Designing a minibinder against Pseudomonas acyl carrier protein

The surface we want to cover is a mostly helical patch on acyl carrier protein from Pseudomonas, where exposed hydrophobic side chains sit among acidic ones, with a loop along one side. Our binder is a helical miniprotein of 68 residues. Every structure and outcome here is a computed prediction, and none is a laboratory measurement.

Here is the target: MIMETLEQRVKRVVASELAVDLAQIGNQDSFVGNLGADSLARVELVTALETEFELTIPDDQADSLQTVQQVIDYLRQASEQAVPA

Here is the starting binder: SPERESLRRRVEYMAEFLGEYAAREPDPEVREFAETVIEEAREEPDYRLGIDLLAVLSKPLRAHAAAQ

Predicted structure:
Amino acid sequence: MIMETLEQRVKRVVASELAVDLAQIGNQDSFVGNLGADSLARVELVTALETEFELTIPDDQADSLQTVQQVIDYLRQASEQAVPA
Amino acid sequence: SPERESLRRRVEYMAEFLGEYAAREPDPEVREFAETVIEEAREEPDYRLGIDLLAVLSKPLRAHAAAQ
Repeated sequence: MIMETLEQRVKRVVASELAVDLAQIGNQDSFVGNLGADSLARVELVTALETEFELTIPDDQADSLQTVQQVIDYLRQASEQAVPA
Repeated sequence: SPERESLRRRVEYMAEFLGEYAAREPDPEVREFAETVIEEAREEPDYRLGIDLLAVLSKPLRAHAAAQ
């Protein structure tokens, strides 16, 4: 049984929210500059990511998430922080 | 809570943004439908559901406007 990777999950959400071909999404693509997001689409994307990953992204952190890779890194780091010793 | 306030601001931002698209819509059936969904989202006490309603409206409303 093969599960989606973090990268695959993020790209699936981005593809759906921004109406872009999943296969054409590069990790270094910016949402605004490469993927055509406007300010509304960015709000929708952040909210969809919160729903998919069942977490809340504070507004100041959300503002800094400009590329696909930045989202991946944020979520990876948030996942590592969720189980403190 | 900061999280709830953030979601409230997203609802208001999305509703205002889509309200401009609805106001410019020449087809009265499309305009009335859009305005109804926007009002339902503003009144929805669960802000995530309100955002979801607005997100569902957003794509077809903006695609319809682009086709005009």

At the start, the binder's first helix lays Y13, M14, F17 and L18 around target L40, while its R9 and R10 meet target acids. Its third helix adds contacts through R48, I51, A55, S58 and R62. Every edit is to the binder, and we compare each mutant with the incumbent, the best design so far.

1. We begin with E3H and I51Q. E3, on the first helix, rests against target T56, and I51, on the third, against target T47. Introduce the pair and what you get is a decline in predicted binding. The mutant has no reliable placement on the target, so we can only suspect that polar glutamine is a poor substitute for isoleucine's packing. The starting design stays.

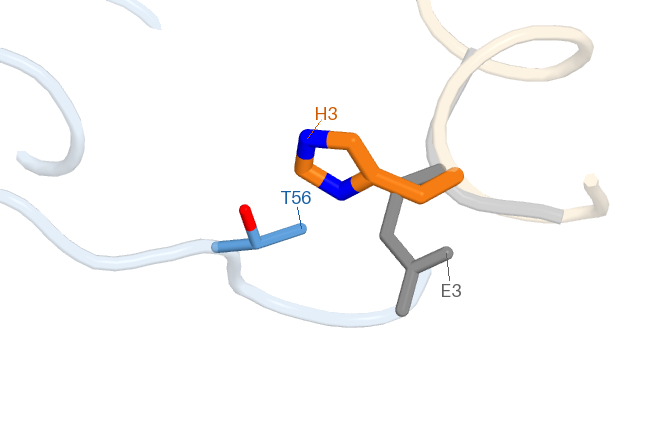
E3H beside target T56, overlaid on the earlier pose, with the old side chain gray, the new one orange and target residues blue. The close-ups each come from a single predicted structure, whose polar contacts are dashed; some don't hold up in repeat predictions, and the text doesn't count them.

2. Next come S6N, M14Y and E43G. S6 hydrogen-bonds to target D59, M14 lies against target L40, V43 and E44, and E43, on the second helix, has no lasting contact. Basically, these edits leave predicted binding about where it was, and we keep the incumbent. N6 meets target P58 and D59, and Y14 adds target T47, but binder Y13 lets go of target S39. Gains and losses may cancel.

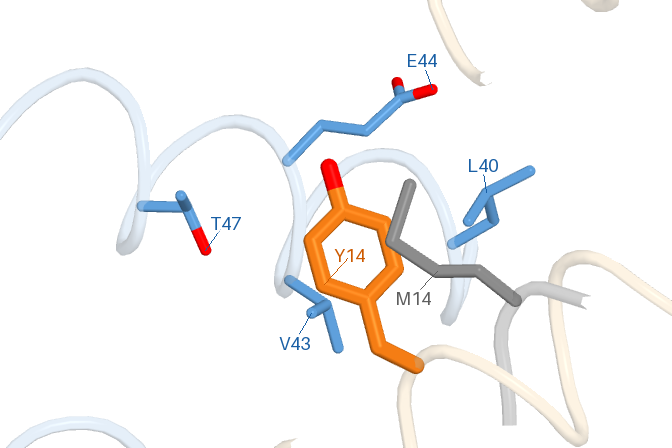
M14Y with target L40, V43, E44 and T47.

3. Now consider R10M, M14R and R62A. R10 forms salt bridges with target E50 and D59 and also contacts V43 and T47. M14 covers the hydrophobic patch, and R62 reaches target D38 and L40. The combination is a large loss for predicted binding, and we drop it. No convincing complex emerges, plausibly because we remove charges that face acids while putting one against hydrophobic side chains.

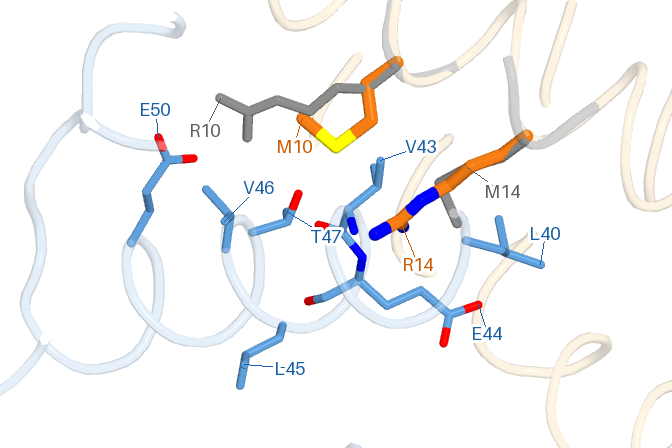
R10M and M14R, overlaid on the earlier pose, near target L40, V43, E44, T47 and E50.

4. This mutant carries R10Q, F17S and I51Q. R10 pairs with target E50 and D59, F17 touches target L40, and I51 touches target T47. Set it against the incumbent, and the predicted advantage goes to the incumbent by a wide margin. The mutant's position is unresolved. Neutral polar side chains probably replace neither the charge pairing nor the hydrophobic packing, though we cannot separate those costs.

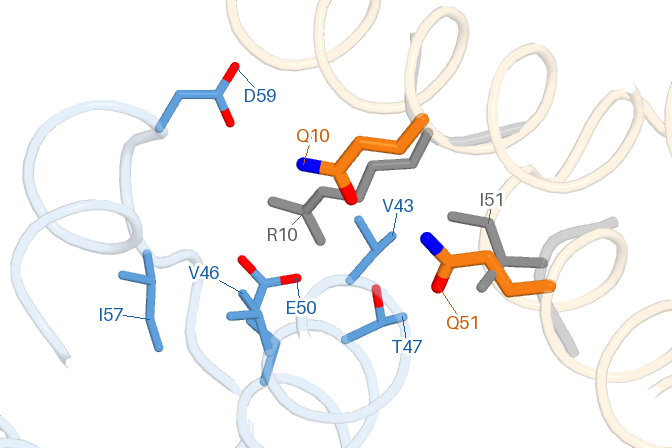
R10Q and I51Q, overlaid on the earlier pose, near target V43, T47, E50 and D59.

5. Take Y13R, K59T and R62M. Y13 hydrogen-bonds to target S39 and leans on L40 and V43, K59 has no regular partner, and R62 pairs with target D38. Carrying these edits, the binder forms a predicted interaction far weaker than the incumbent's, so we set it aside. There is no trustworthy arrangement to inspect, but losing an aromatic ring and a salt bridge could both matter.

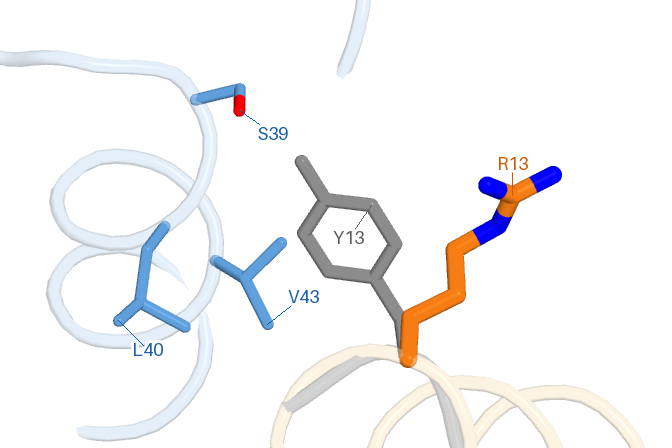
Y13R, overlaid on the earlier pose, with target S39, L40 and V43.

6. Here we have M14Y, F17L and T36V. M14 spans target L40, V43 and E44, F17 sits on target L40, and T36, on the second helix, makes no sustained contact. When these edits enter the incumbent, predicted binding improves, and all three carry forward. Y14 keeps methionine's partners, L17 fits against target S39 and L40, and binder R10 trades its hydrogen bond to target T47 for one to the backbone of I57. Since M14Y also appeared in a tie, leucine's fit is a tempting explanation, but nothing isolates it.

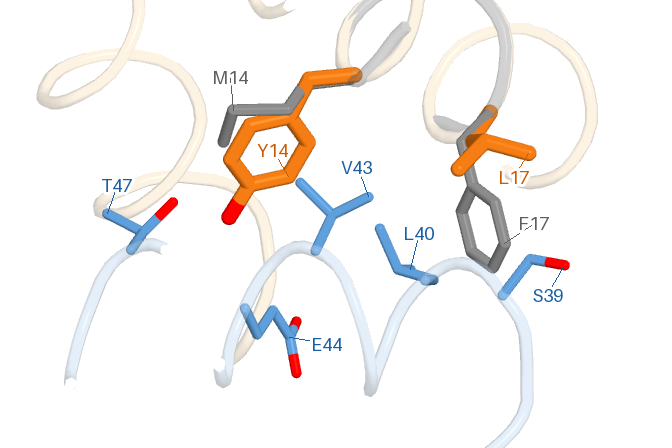
M14Y and F17L near target S39, L40, V43 and E44, with the old binder overlaid on the new pose.

7. We turn to R10F and Y13L. R10 now engages target V43, E50 and the I57 backbone, while Y13 touches target V43. Introduce these and you get a steep decline in modelled binding, so the incumbent stands. The mutant finds no dependable placement. Phenylalanine can supply neither a salt bridge nor a side-chain hydrogen bond, which is a likely part of the reason.

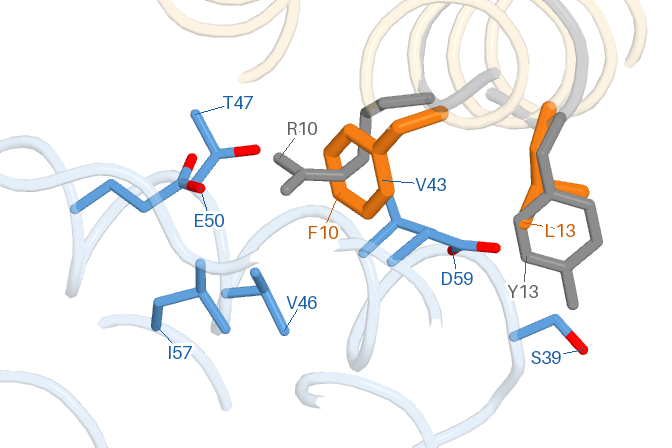
R10F and Y13L near target S39, V43, E50, I57 and D59.

8. The edits here are S6A, E16G and Y21R, all on the first helix. S6 touches target P58 and hydrogen-bonds to the D59 backbone, E16 has no stable partner, and Y21 rests on target L40. Basically, they push predicted binding downward, and none is kept. A6 only grazes target D59, R21 still reaches target L40, and binder E3 loses target T56. Thinner packing may contribute, as may glycine's tendency to loosen a helix.

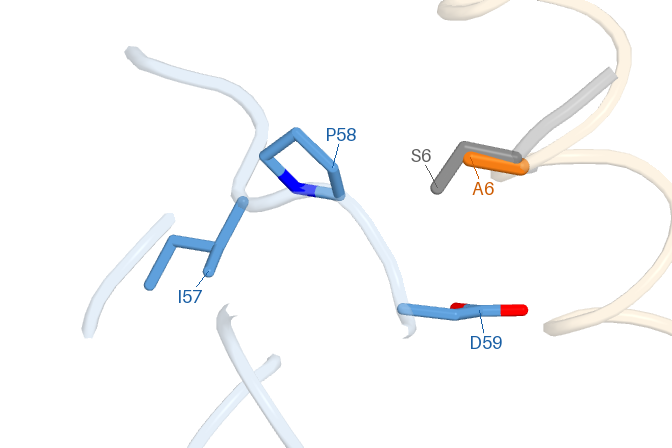
S6A with target I57, P58 and D59.

9. Now try R10K and L17F. R10 holds target V43, E50 and the I57 backbone, and L17 lies against target S39 and L40. The pair is a large loss for predicted binding and is discarded. No well-defined complex appears. Lysine keeps the charge but lacks arginine's reach and its broad hydrogen-bonding group, so charge alone may be insufficient. The return to phenylalanine could also cost something.

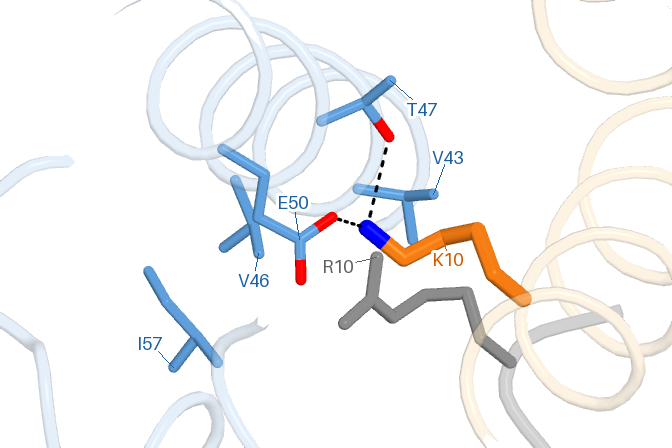
R10K with target V43, V46, T47, E50 and I57.

10. This mutant combines S6H, R10K and K59H. S6 contacts target P58 and D59, R10 bridges target E50 and the I57 backbone, and K59 now forms a salt bridge with target E17. Mutant versus incumbent, the predicted advantage lies heavily with the incumbent. The mutant cannot be placed with confidence. Lysine is again a suspect, but histidine is bulkier than serine at position 6 and mostly uncharged at 59.

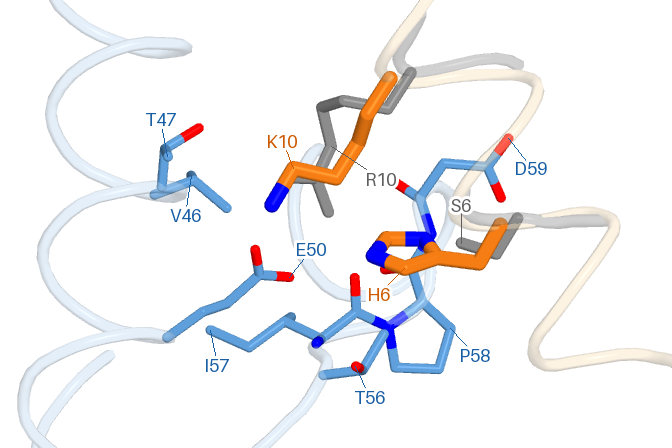
R10K and S6H, overlaid on the earlier pose, near target E50, I57, P58 and D59.

11. Next are Y21L and P60R. Y21 leans on target L40, and P60, in the third helix, has no persistent contact. Carrying both edits, the binder forms a predicted interaction stronger than the incumbent's, and takes its place. L21 only brushes target L40 and R60 finds no steady partner, though binder R10 regains its salt bridge to target D59. The local contacts do not explain the gain. Removing a helical proline, or adding positive charge toward an acidic target, might.

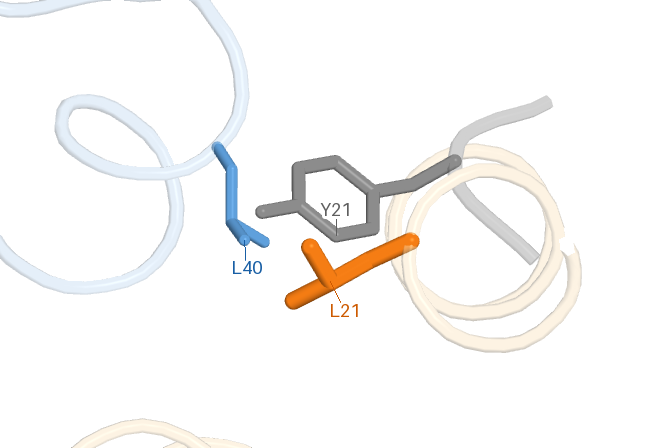
Y21L beside target L40.

12. Consider L17Q and A55S. L17 covers target S39 and L40, while A55, on the third helix, just skims target T47. When these go into the incumbent, expected binding declines sharply, and we leave them behind. Q17 scarcely reaches leucine's partners, S55 grazes target E44, and polar links to target T56 and D59 disappear. A polar side chain at 17 probably gives up useful hydrophobic packing.

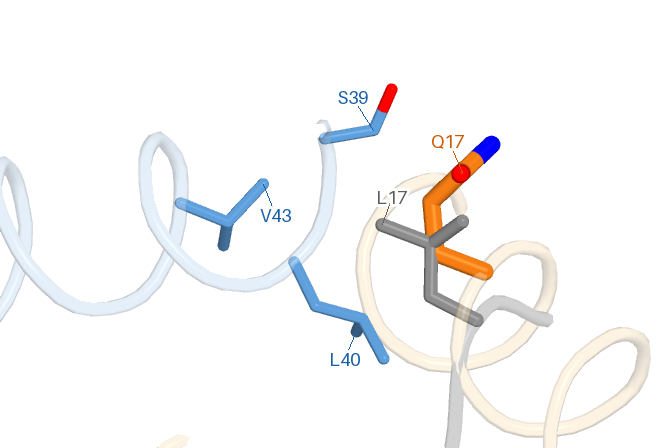
L17Q with target S39, L40 and V43.

13. Now we have E3D and L17D. E3 touches and hydrogen-bonds to target T56, and L17 sits over target S39 and L40. Introduce the two aspartates and what you get is a large drop in predicted binding, so neither stays. D3 keeps the touch without the hydrogen bond. D17 still meets target L40 and even hydrogen-bonds to S39, but that probably cannot repay placing a negative charge against leucine on an acidic surface.

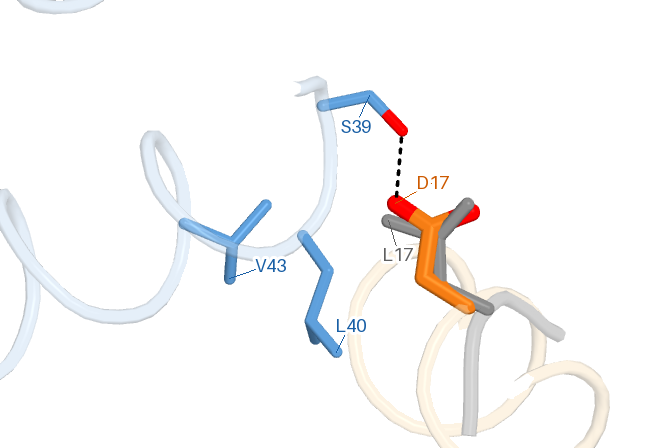
L17D with target S39, L40 and V43.

14. Take Y14F, E25D and L49R. Y14 lies across target L40, V43 and E44, while E25, in a loop, and L49, on the third helix, lack regular contacts. Basically, these edits push predicted binding upward, giving us a new incumbent. F14 keeps the same partners, D25 and R49 gain none, and binder R62 returns to target L40. Shedding the hydroxyl may suit the hydrophobic patch, although the added positive charge could also help.

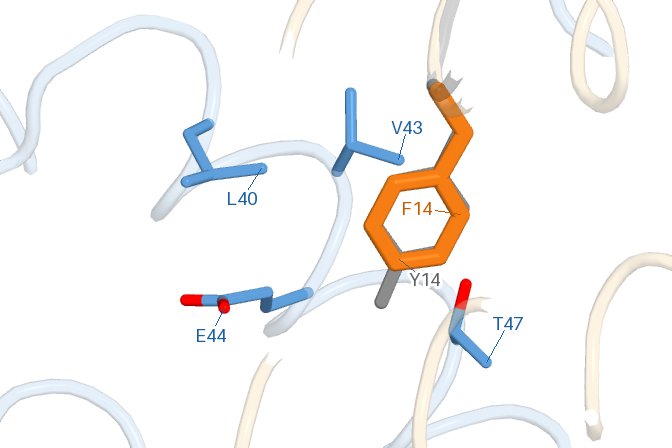
Y14F with target L40, V43, E44 and T47.

15. Here the edits are S6T and L21Y. S6 touches target P58 and hydrogen-bonds to both the side chain and backbone of D59, while L21 brushes target L40. The pair is a gain for predicted binding, and both carry forward. Y21 settles back onto target L40, but T6 only skims target T56 through D59, and binder R62 loses target D38 and L40. Fuller cover from tyrosine may help, though the contacts explain this result poorly.

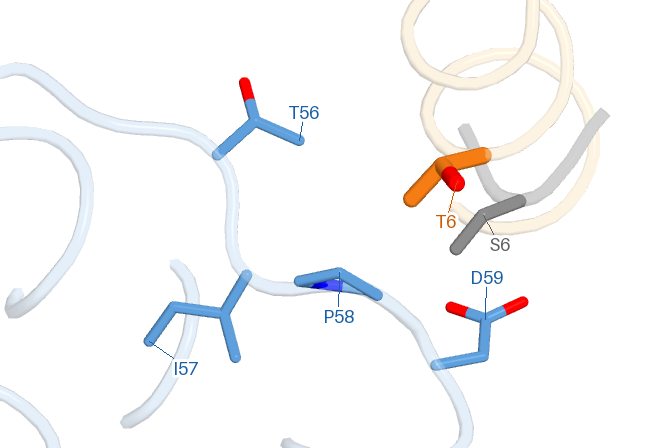
S6T with target T56, I57, P58 and D59.

16. We turn to Y13W, L18W and S58H. Y13 lightly touches target S39 and V43, L18 rests on target L40, and S58 sits against target E44 and hydrogen-bonds to it. With these edits, the binder's modelled interaction is far weaker than the incumbent's, and we drop them. No reliable arrangement emerges. Every replacement is larger than the residue it displaces, so crowding is a reasonable guess.

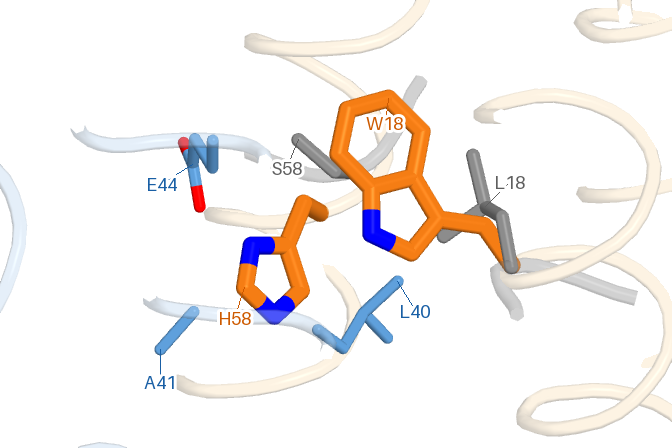
S58H and L18W with target L40, A41 and E44.

17. Now consider T6A and S58Y. T6 skims target T56 through D59, and S58 hydrogen-bonds to target E44. When these are introduced, predicted binding declines steeply, and the incumbent stays. A6 has no lasting contact, and Y58 presses on target L40 and E44 without the hydrogen bond. The binder shifts, and its E3 and L7 lose target T56, suggesting that the large ring levers it out of position.

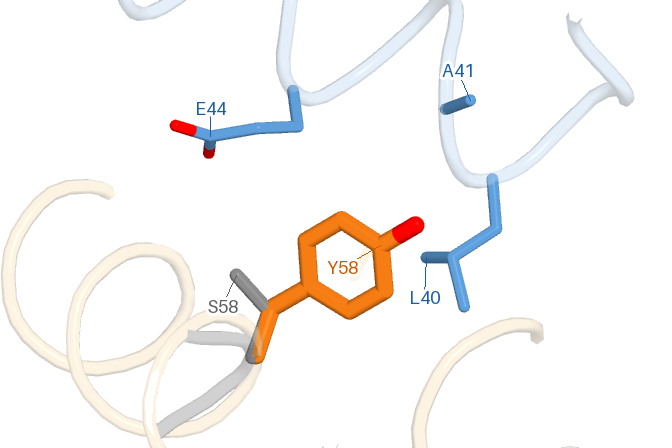
S58Y with target L40, A41 and E44.

The best design overall is mutant 15, which is predicted to bind far better than the start. It carries S6T, M14F, F17L, E25D, T36V, L49R and P60R, with tyrosine restored at position 21.

Here is its sequence: SPERETLRRRVEYFAELLGEYAARDPDPEVREFAEVVIEEAREEPDYRRGIDLLAVLSKRLRAHAAAQ

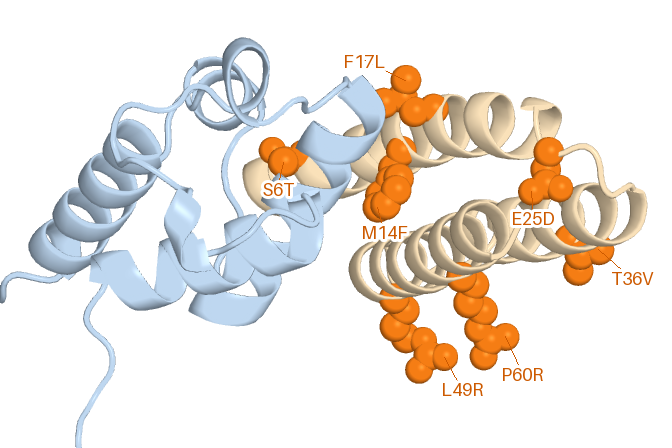
The whole final complex, with the target pale blue, the binder pale orange and side chains that differ from the start as orange spheres.

So what does this target want? Because the edits always come in groups, our answer is an inference. The predictions favor hydrophobic cover for target L40 and V43, with binder F14 touching both, and L17, L18 and Y21 gathered around target L40. They also favor arginine at binder position 10, where it reaches target E50, D59 and the I57 backbone.

Around that center, the favored design answers acids with positive charges: binder R9 pairs with target D59, R48 with target E50, K59 with target E17, and R62 with target E44. Small, polar S58 on the binder hydrogen-bonds to target E44, binder I51 covers target T47, and binder E3 and L7 hold target T56.

The predictions disfavor every mutant that replaces binder R10, even with lysine, along with those that put a polar or acidic side chain at 17 or a bulky ring at 58. What they favor is a closely fitted hydrophobic center, bordered by positive side chains that can reach the target's acids.